Edits to an antibody Fv designed against inorganic pyrophosphatase

The target, inorganic pyrophosphatase: METLEFDVTVEIPKGERNKYEMDESTGRIRLNRTLFTATQYPADYGFIDGTLGDDDSPLDALVLVREPTFPGCLIYCRAIGMFCMWDEKGGDHKVMCVPAHDPRQAHLRDIEDLPRFDRLEIQHFFEVYKDLEPGKSVEGANWVGREQAEAEVRRSWERRREASATGPTAGPTP

The starting antibody: VH: QVQLVQSGAEVKKPGASVKVSCKAFGYTFGDHRIHWVRQAPGQGLEWVGWIRPYNGETNYAQKFQGRVTMTRDTSISTAYMELSRLRSDDTAVYYCARFISKRNDRAIWGQGTMVTVSS VL: DIQMTQSPSSVSASVGDRVTIACRASESIGNSLNWYQQRPGKAPQLLIYAADNLQSGVPSRFSGSGSGTDFTLTINSLQPEDFATYYCQQDYTWPWTFGGGTKLEIK

Co-folded model of the target and the binder:
Amino acid sequence: METLEFDVTVEIPKGERNKYEMDESTGRIRLNRTLFTATQYPADYGFIDGTLGDDDSPLDALVLVREPTFPGCLIYCRAIGMFCMWDEKGGDHKVMCVPAHDPRQAHLRDIEDLPRFDRLEIQHFFEVYKDLEPGKSVEGANWVGREQAEAEVRRSWERRREASATGPTAGPTP
Amino acid sequence: QVQLVQSGAEVKKPGASVKVSCKAFGYTFGDHRIHWVRQAPGQGLEWVGWIRPYNGETNYAQKFQGRVTMTRDTSISTAYMELSRLRSDDTAVYYCARFISKRNDRAIWGQGTMVTVSS
Amino acid sequence: DIQMTQSPSSVSASVGDRVTIACRASESIGNSLNWYQQRPGKAPQLLIYAADNLQSGVPSRFSGSGSGTDFTLTINSLQPEDFATYYCQQDYTWPWTFGGGTKLEIK
Repeated sequence: METLEFDVTVEIPKGERNKYEMDESTGRIRLNRTLFTATQYPADYGFIDGTLGDDDSPLDALVLVREPTFPGCLIYCRAIGMFCMWDEKGGDHKVMCVPAHDPRQAHLRDIEDLPRFDRLEIQHFFEVYKDLEPGKSVEGANWVGREQAEAEVRRSWERRREASATGPTAGPTP
Repeated sequence: QVQLVQSGAEVKKPGASVKVSCKAFGYTFGDHRIHWVRQAPGQGLEWVGWIRPYNGETNYAQKFQGRVTMTRDTSISTAYMELSRLRSDDTAVYYCARFISKRNDRAIWGQGTMVTVSS
Repeated sequence: DIQMTQSPSSVSASVGDRVTIACRASESIGNSLNWYQQRPGKAPQLLIYAADNLQSGVPSRFSGSGSGTDFTLTINSLQPEDFATYYCQQDYTWPWTFGGGTKLEIK
């Protein structure tokens, strides 16, 4: 069975408190703000290239790296699982990834290979983070395995293809 | 230049229907929901609902359920809002809008379409 | 539905003044609060999203604060172009709802 592999564009490096985001209109990384709490991103955070999620934005990803990279970095990844979140606007899932061919991480193949304490740390980060930004309780926060994560990546690529096929790009304003 | 351009003003009698159009320019039409918001004369803003252009999915405010229909024609990057069984209190400017998303902080509003309902 | 209450409904002020507009949600909305400016005869324009983030191109004299249920828009050193109506809006849950507006008038 072949493992699905894909590029992740990093926005926010592991350990960072600055909330960097790709600005769709310019293609540049924008500083949104610095988090007010002592919390730091638990892994490199960004999005999977070529995807469209339920929230009119690319599908989010966390990449388990030993050393942080930098905003705008591409990492060639494979999924090991997914942290599922929902709000009233739809799904806000985070695909858990590792670099596709790093021998030091070959033992991470599915979500059960990620130690329970590491999963709880990531979950706690997003629960605290969401309470400070969106106020609604996150229902159904739970972990799913590699197969479900890969299915979501494929679905998100299909959404992007469907959206891109919705007619011609609008021309210059008269 | 990213913009939303709406159809012209309409005058209707009570009981009729109106269909307002909203054409998107300068971005991929299917990537973002189109929202509809109305504003009665001298009043505040009221959300009507949204349509997701690539698949036609809609979400309507309960107040408009059964009277509003949102559609789109992806071949011409145009969204539509149809409101039926019009009443005098439906007199308003109807706006289409693309609201912000996680990675796009530019909200874009159409110029508005005045719909007047009078006998 | 989440009800949004703005106060005051109108305010009269002079160029150079500092103006504060309040918005209260009927239940917690976290930071899911936007502020709009609307000039007469024009569509609303976004000023602030997620409670305290300025949209690109909005002058730095505008600022937002708050979370949960109580939010504030502040305009420092009021300019002639700032005389307009201001609306808060929650995007926390469907249906999205707006405050009743605050009309800012020249004294």

The site consists largely of acidic loops. Heavy-chain K102 and R103, in CDR-H3, reach target E11, D55, D60 and D92, while heavy-chain R33 pairs with target D56. CDR-H1 lies along the target's C-terminal helix and tail, and CDR-L3 meets target E88 and K89. Numbering is sequential along each chain. Every structure and effect described here rests on computational prediction, not measurement. Each step edits the parent sequence, the best design so far.

Is light-chain N31Y predicted to be affinity-enhancing, affinity-reducing, or neutral? Strongly affinity-reducing. The CDR-L1 asparagine only grazes target R33 and E133 to G135. With tyrosine, the antibody adopts a different pose, resting the residue against target R119 and making backbone hydrogen bonds with target N142 and W143. The loss may reflect this relocation more than the ring's local fit. The edit is dropped.

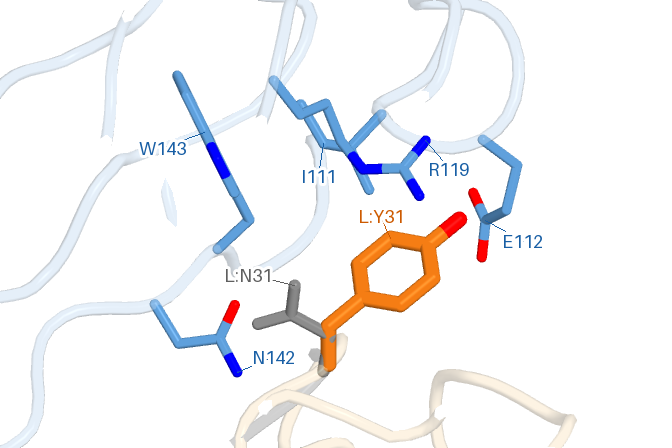
Light-chain N31Y near target R119, N142 and W143, with the old binder laid onto the new pose (old side chain gray, new orange, target residues blue). Each close-up shows one of several predicted models, with close polar atoms joined by dashes; some don't hold up in repeat predictions, and the text doesn't count them.

Are heavy-chain N104S, light-chain N31Y and light-chain N53K together harmful or helpful? Very harmful, the prediction suggests. In the parent sequence, heavy-chain N104 hydrogen-bonds to target E24, while both light-chain asparagines merely brush the surface. The variant cannot be placed reliably, so its contacts are unknown and no single edit can be blamed. None is kept.

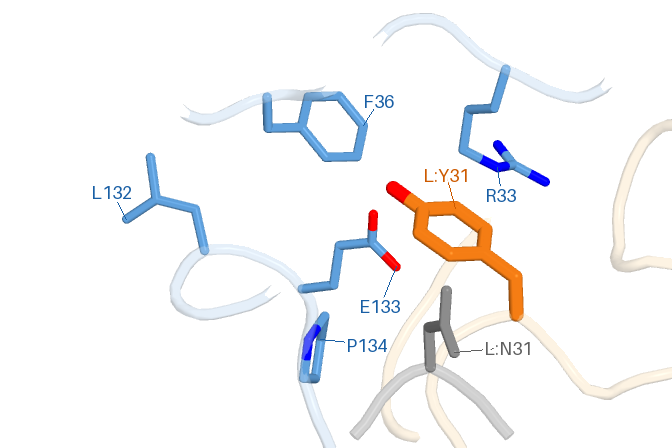
Light-chain N31Y with target R33, F36 and L132 to P134.

Is the computed effect of heavy-chain S101T on affinity enhancing, neutral, or detrimental? Enhancing. Both side chains sit against target D56, and threonine's extra methyl may help steady CDR-H3. Elsewhere, heavy-chain F25 and G26 gain contacts around target T169, while heavy-chain N104 loses its hydrogen bond to target E24, so the source of the benefit is uncertain. S101T joins the parent sequence.

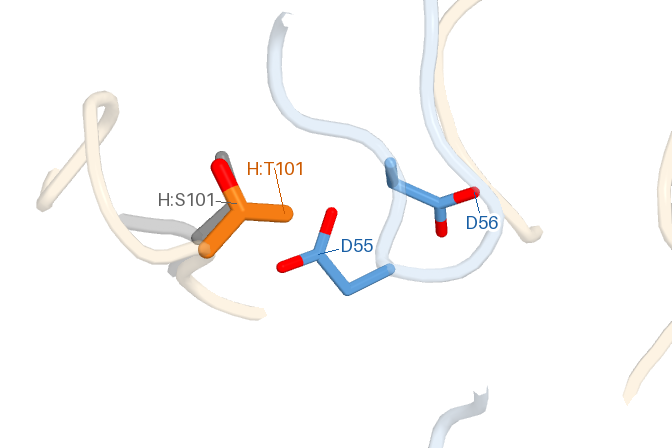
Heavy-chain S101T beside target D55 and D56.

Should heavy-chain Y27W, G30T and R103I together be expected to enhance affinity, reduce it, or leave it unchanged? Reduce it, greatly. Before the edits, Y27 skims the target's tail and G30 makes a backbone hydrogen bond with target T166. R103 forms salt bridges with target E11 and D60 and hydrogen-bonds to target S57. Isoleucine's side chain can do none of this, making R103I a plausible cause, but the edits are not separated and the variant has no dependable modelled position. All are discarded.

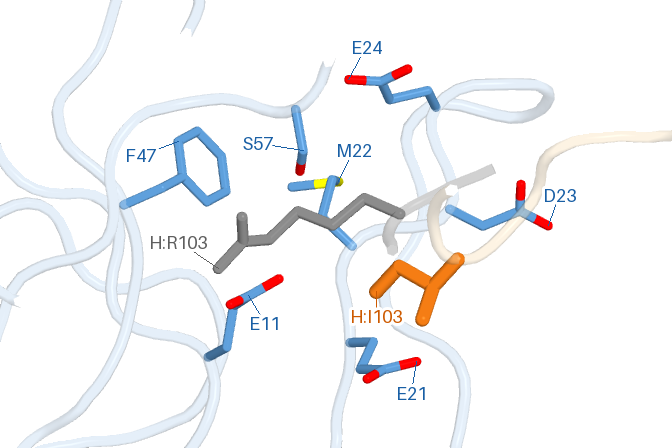
Heavy-chain R103I, laid onto the earlier design's pose, among target E11, M22, F47 and S57.

Is heavy-chain T28P harmful or helpful? Neither, by the prediction. This CDR-H1 threonine lies against target G167, whereas proline just reaches target P168. Losing the hydroxyl and restricting the backbone apparently matter little here, and the parent sequence keeps threonine.

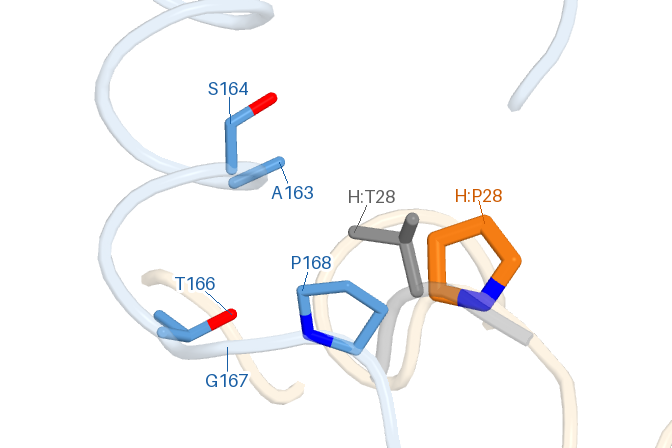
Heavy-chain T28P alongside target T166, G167 and P168.

Is heavy-chain D105K enhancing, neutral, or detrimental for predicted affinity? Enhancing. The CDR-H3 aspartate holds a negative charge close to target D23. Lysine instead nestles against that residue and makes a backbone hydrogen bond with it. No salt bridge appears, so relief of repulsion is a likely explanation. Heavy-chain R103 also gains packing with target M22 and P58, although several contacts with target T169 disappear. D105K is carried forward.

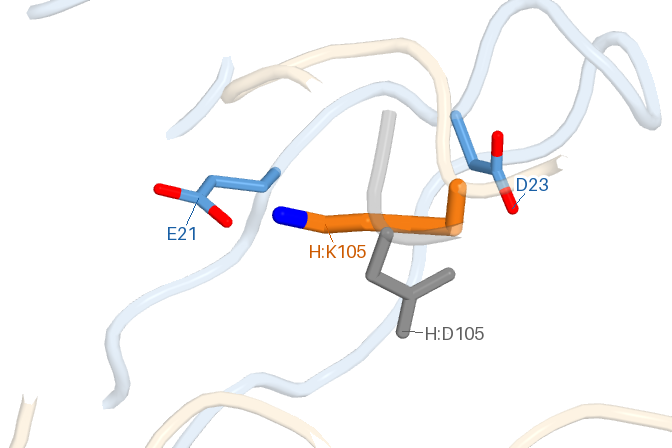
Heavy-chain D105K with target E21 and D23.

Is the heavy-chain N104H variant modelled as affinity-enhancing, affinity-reducing, or neutral? Sharply affinity-reducing. The asparagine now rests against target S25, and histidine shifts that contact to target E24. Next door, heavy-chain R103 loses its hydrogen bond to target S57 and its packing with target M22. The bulkier ring may unsettle the arginine, a cost that new backbone hydrogen bonds to target T169 do not seem to repay. Asparagine stays.

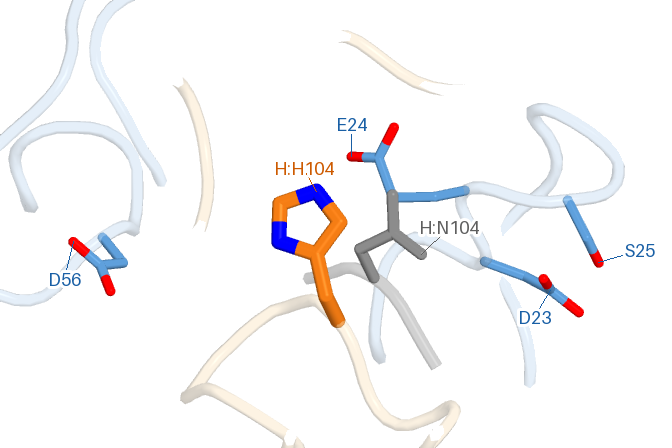
Heavy-chain N104H near target D23, E24, S25 and D56.

Does heavy-chain R103Y harm or help predicted binding? It harms it considerably. Tyrosine preserves the packing with target E11, M22, F47 and P58 and hydrogen-bonds to E11, but its neutral ring cannot replace arginine's salt bridges to target E11 and D60. Heavy-chain K102 also loses its bridges to target D55 and D92. Filling this acidic pocket seems insufficient without positive charge, and the edit is rejected.

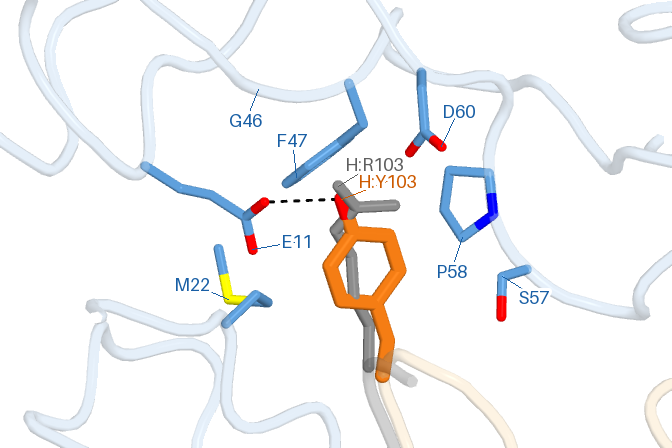
Heavy-chain R103Y among target E11, M22, F47, P58 and D60.

Is the expected effect of light-chain N31E on affinity enhancing, neutral, or detrimental? Neutral. Glutamate turns a glancing contact with target R33 into a salt bridge. The charges match, but pairing at an interface edge may barely repay the cost of displacing water. The parent sequence is unchanged.

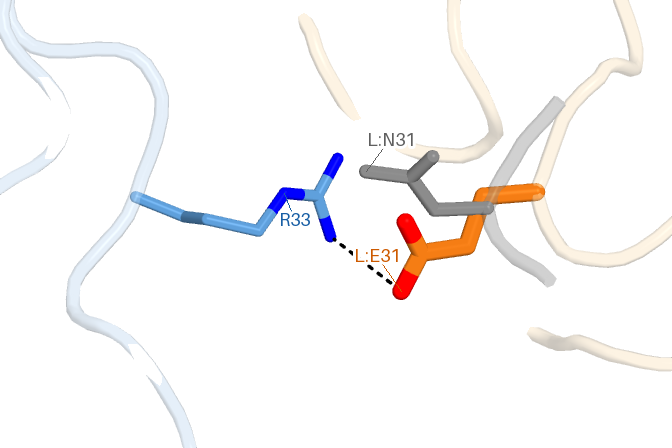
Light-chain N31E beside target R33.

On the present parent sequence, is light-chain N31Y predicted to be affinity-enhancing, affinity-reducing, or neutral? Neutral. Where asparagine hardly reaches target R33, tyrosine settles against target R33, F36 and E133, while light-chain W94 loses its packing with target K89. The same edit fares much worse before heavy-chain S101T and D105K are present, suggesting that its effect depends on the rest of the interface. It is not adopted.

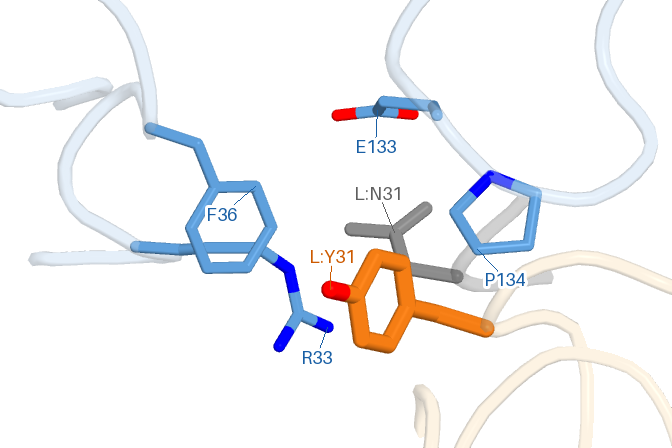
Light-chain N31Y with target R33, F36, E133 and P134.

Is light-chain S28T harmful or helpful? Neither, as computed. Serine and threonine both lack a consistent target contact at this CDR-L1 position, so the added methyl presumably has nothing to engage. Serine remains.

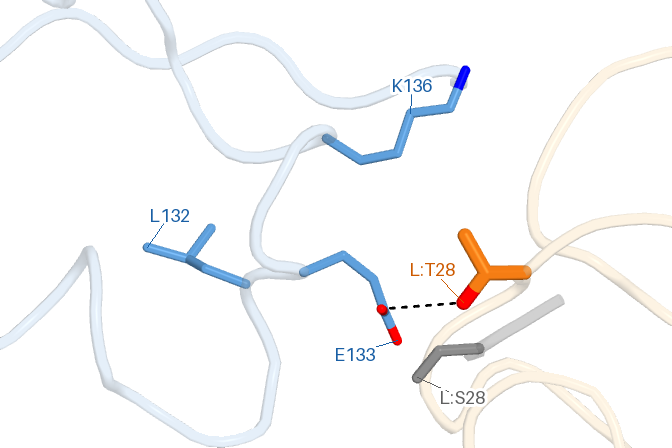
Light-chain S28T with target L132, E133 and K136.

Are light-chain S32K, T93Q and W96L jointly enhancing, neutral, or detrimental for modelled affinity? Enhancing. Position 32, in CDR-L1, makes no lasting contact before or after. In CDR-L3, glutamine keeps threonine's faint touch on target E88, and both glutamine and leucine newly brush target K89. Light-chain D91 regains its salt bridge to that lysine, and heavy-chain T101 its packing with target D56. The benefit may therefore be indirect, and no one edit can be credited. All three enter the parent sequence.

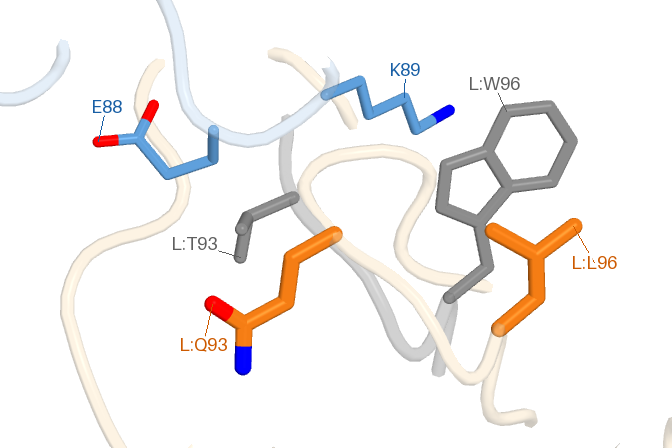
Light-chain T93Q and W96L near target E88 and K89.

With those edits in place, is heavy-chain R103Y expected to enhance affinity, reduce it, or leave it unchanged? Reduce it, again by a wide margin. Tyrosine now hydrogen-bonds to both target E11 and D60, yet arginine's salt bridges are gone, and heavy-chain K102 again loses its own to target D55 and D92. Hydrogen bonds appear a poor substitute for charge here. Arginine is retained.

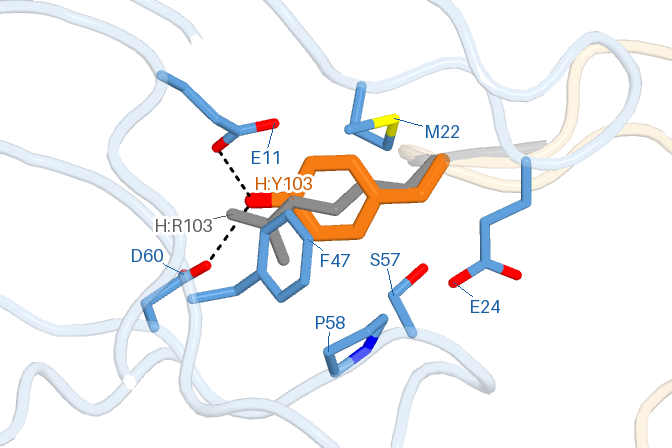
Heavy-chain R103Y among target E11, E24, F47, S57 and D60.

Is heavy-chain T28Q harmful or helpful? Neither, the prediction indicates. Threonine now only skims target A163, S164 and T166. The longer glutamine hydrogen-bonds to the backbone of target S164 and leans on target T169, but heavy-chain G30 loses its hydrogen bond to target T166. Gain and loss may cancel, and the edit is left out.

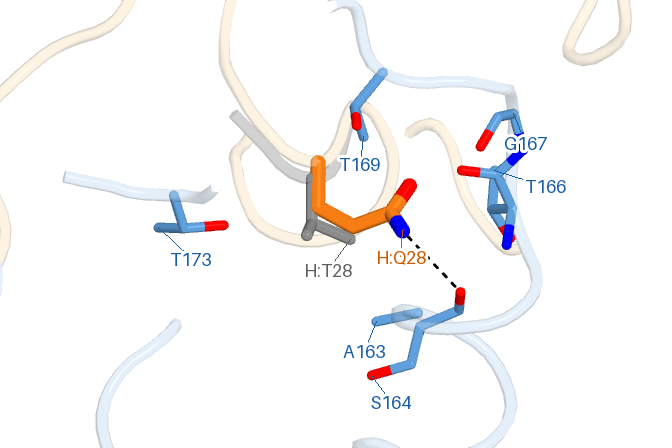
Heavy-chain T28Q alongside target A163, S164, T166 and T169.

Is the computed effect of light-chain I29L on affinity enhancing, neutral, or detrimental? Neutral. The CDR-L1 isoleucine scarcely meets target P134, and leucine has no persistent contact. Exchanging similar hydrophobic side chains probably changes little that the target encounters. The parent sequence stands.

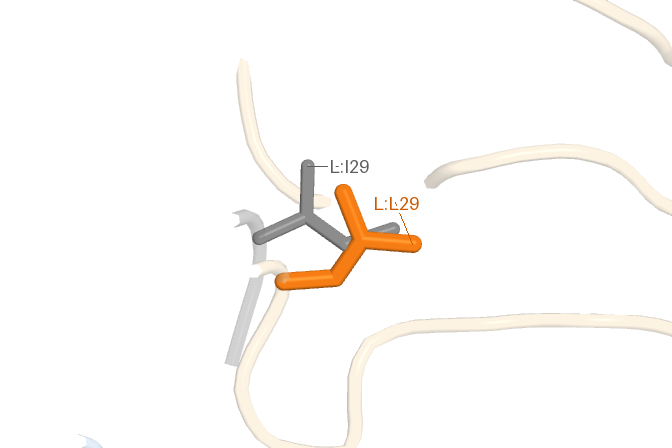
Light-chain I29L, with no target residue close enough to draw.

Is heavy-chain G26K predicted to be affinity-enhancing, affinity-reducing, or neutral? Neutral. The CDR-H1 glycine lightly touches target T169 and A170, whereas lysine finds no regular partner, and heavy-chain G30 loses its hydrogen bond to target T166. This stretch of tail has no acidic side chain, which may explain why added positive charge brings nothing. Glycine is kept.

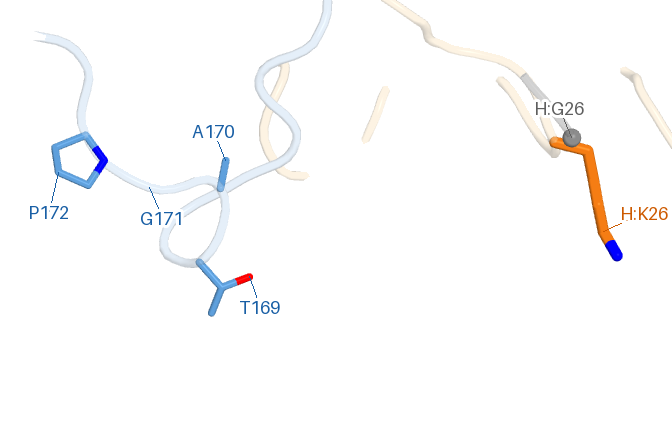
Heavy-chain G26K near target T169 to P172.

The best design carries heavy-chain S101T and D105K with light-chain S32K, T93Q and W96L, and is predicted to bind far better than the start. Its sequence: VH: QVQLVQSGAEVKKPGASVKVSCKAFGYTFGDHRIHWVRQAPGQGLEWVGWIRPYNGETNYAQKFQGRVTMTRDTSISTAYMELSRLRSDDTAVYYCARFITKRNKRAIWGQGTMVTVSS VL: DIQMTQSPSSVSASVGDRVTIACRASESIGNKLNWYQQRPGKAPQLLIYAADNLQSGVPSRFSGSGSGTDFTLTINSLQPEDFATYYCQQDYQWPLTFGGGTKLEIK

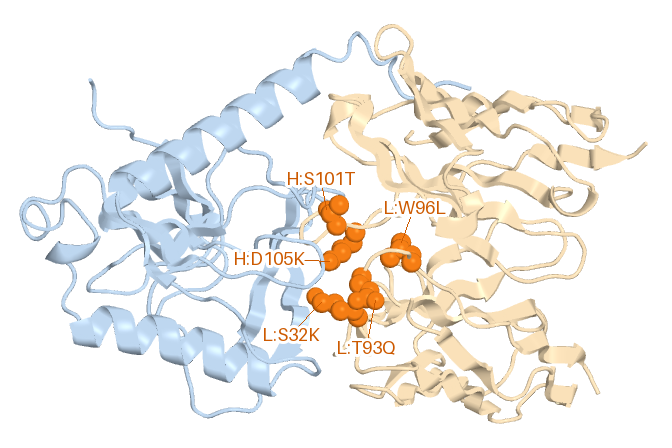
The whole final complex, with the target pale blue, the binder pale orange and side chains that differ from the start as orange spheres.

Against this target, the predictions favor a positively charged CDR-H3. In the heavy chain, that means K102 for target D55, D60 and D92, R103 for target E11 and D60, and lysine over aspartate at 105, beside target D23. Threonine is preferred to serine at heavy-chain 101, and asparagine to histidine at 104. Around this core, heavy-chain R33 and R52 pair with target D56, heavy-chain D31 with target R160, and light-chain D91 with target K89, while the ring of heavy-chain Y54 lies on the helix. Light-chain K32, Q93 and L96 are favored as a set.

The predictions give little reward for single edits in CDR-H1 or CDR-L1, even those that add contacts. They argue against removing the charge of heavy-chain R103, putting histidine beside it at 104, or facing target D23 with another acid.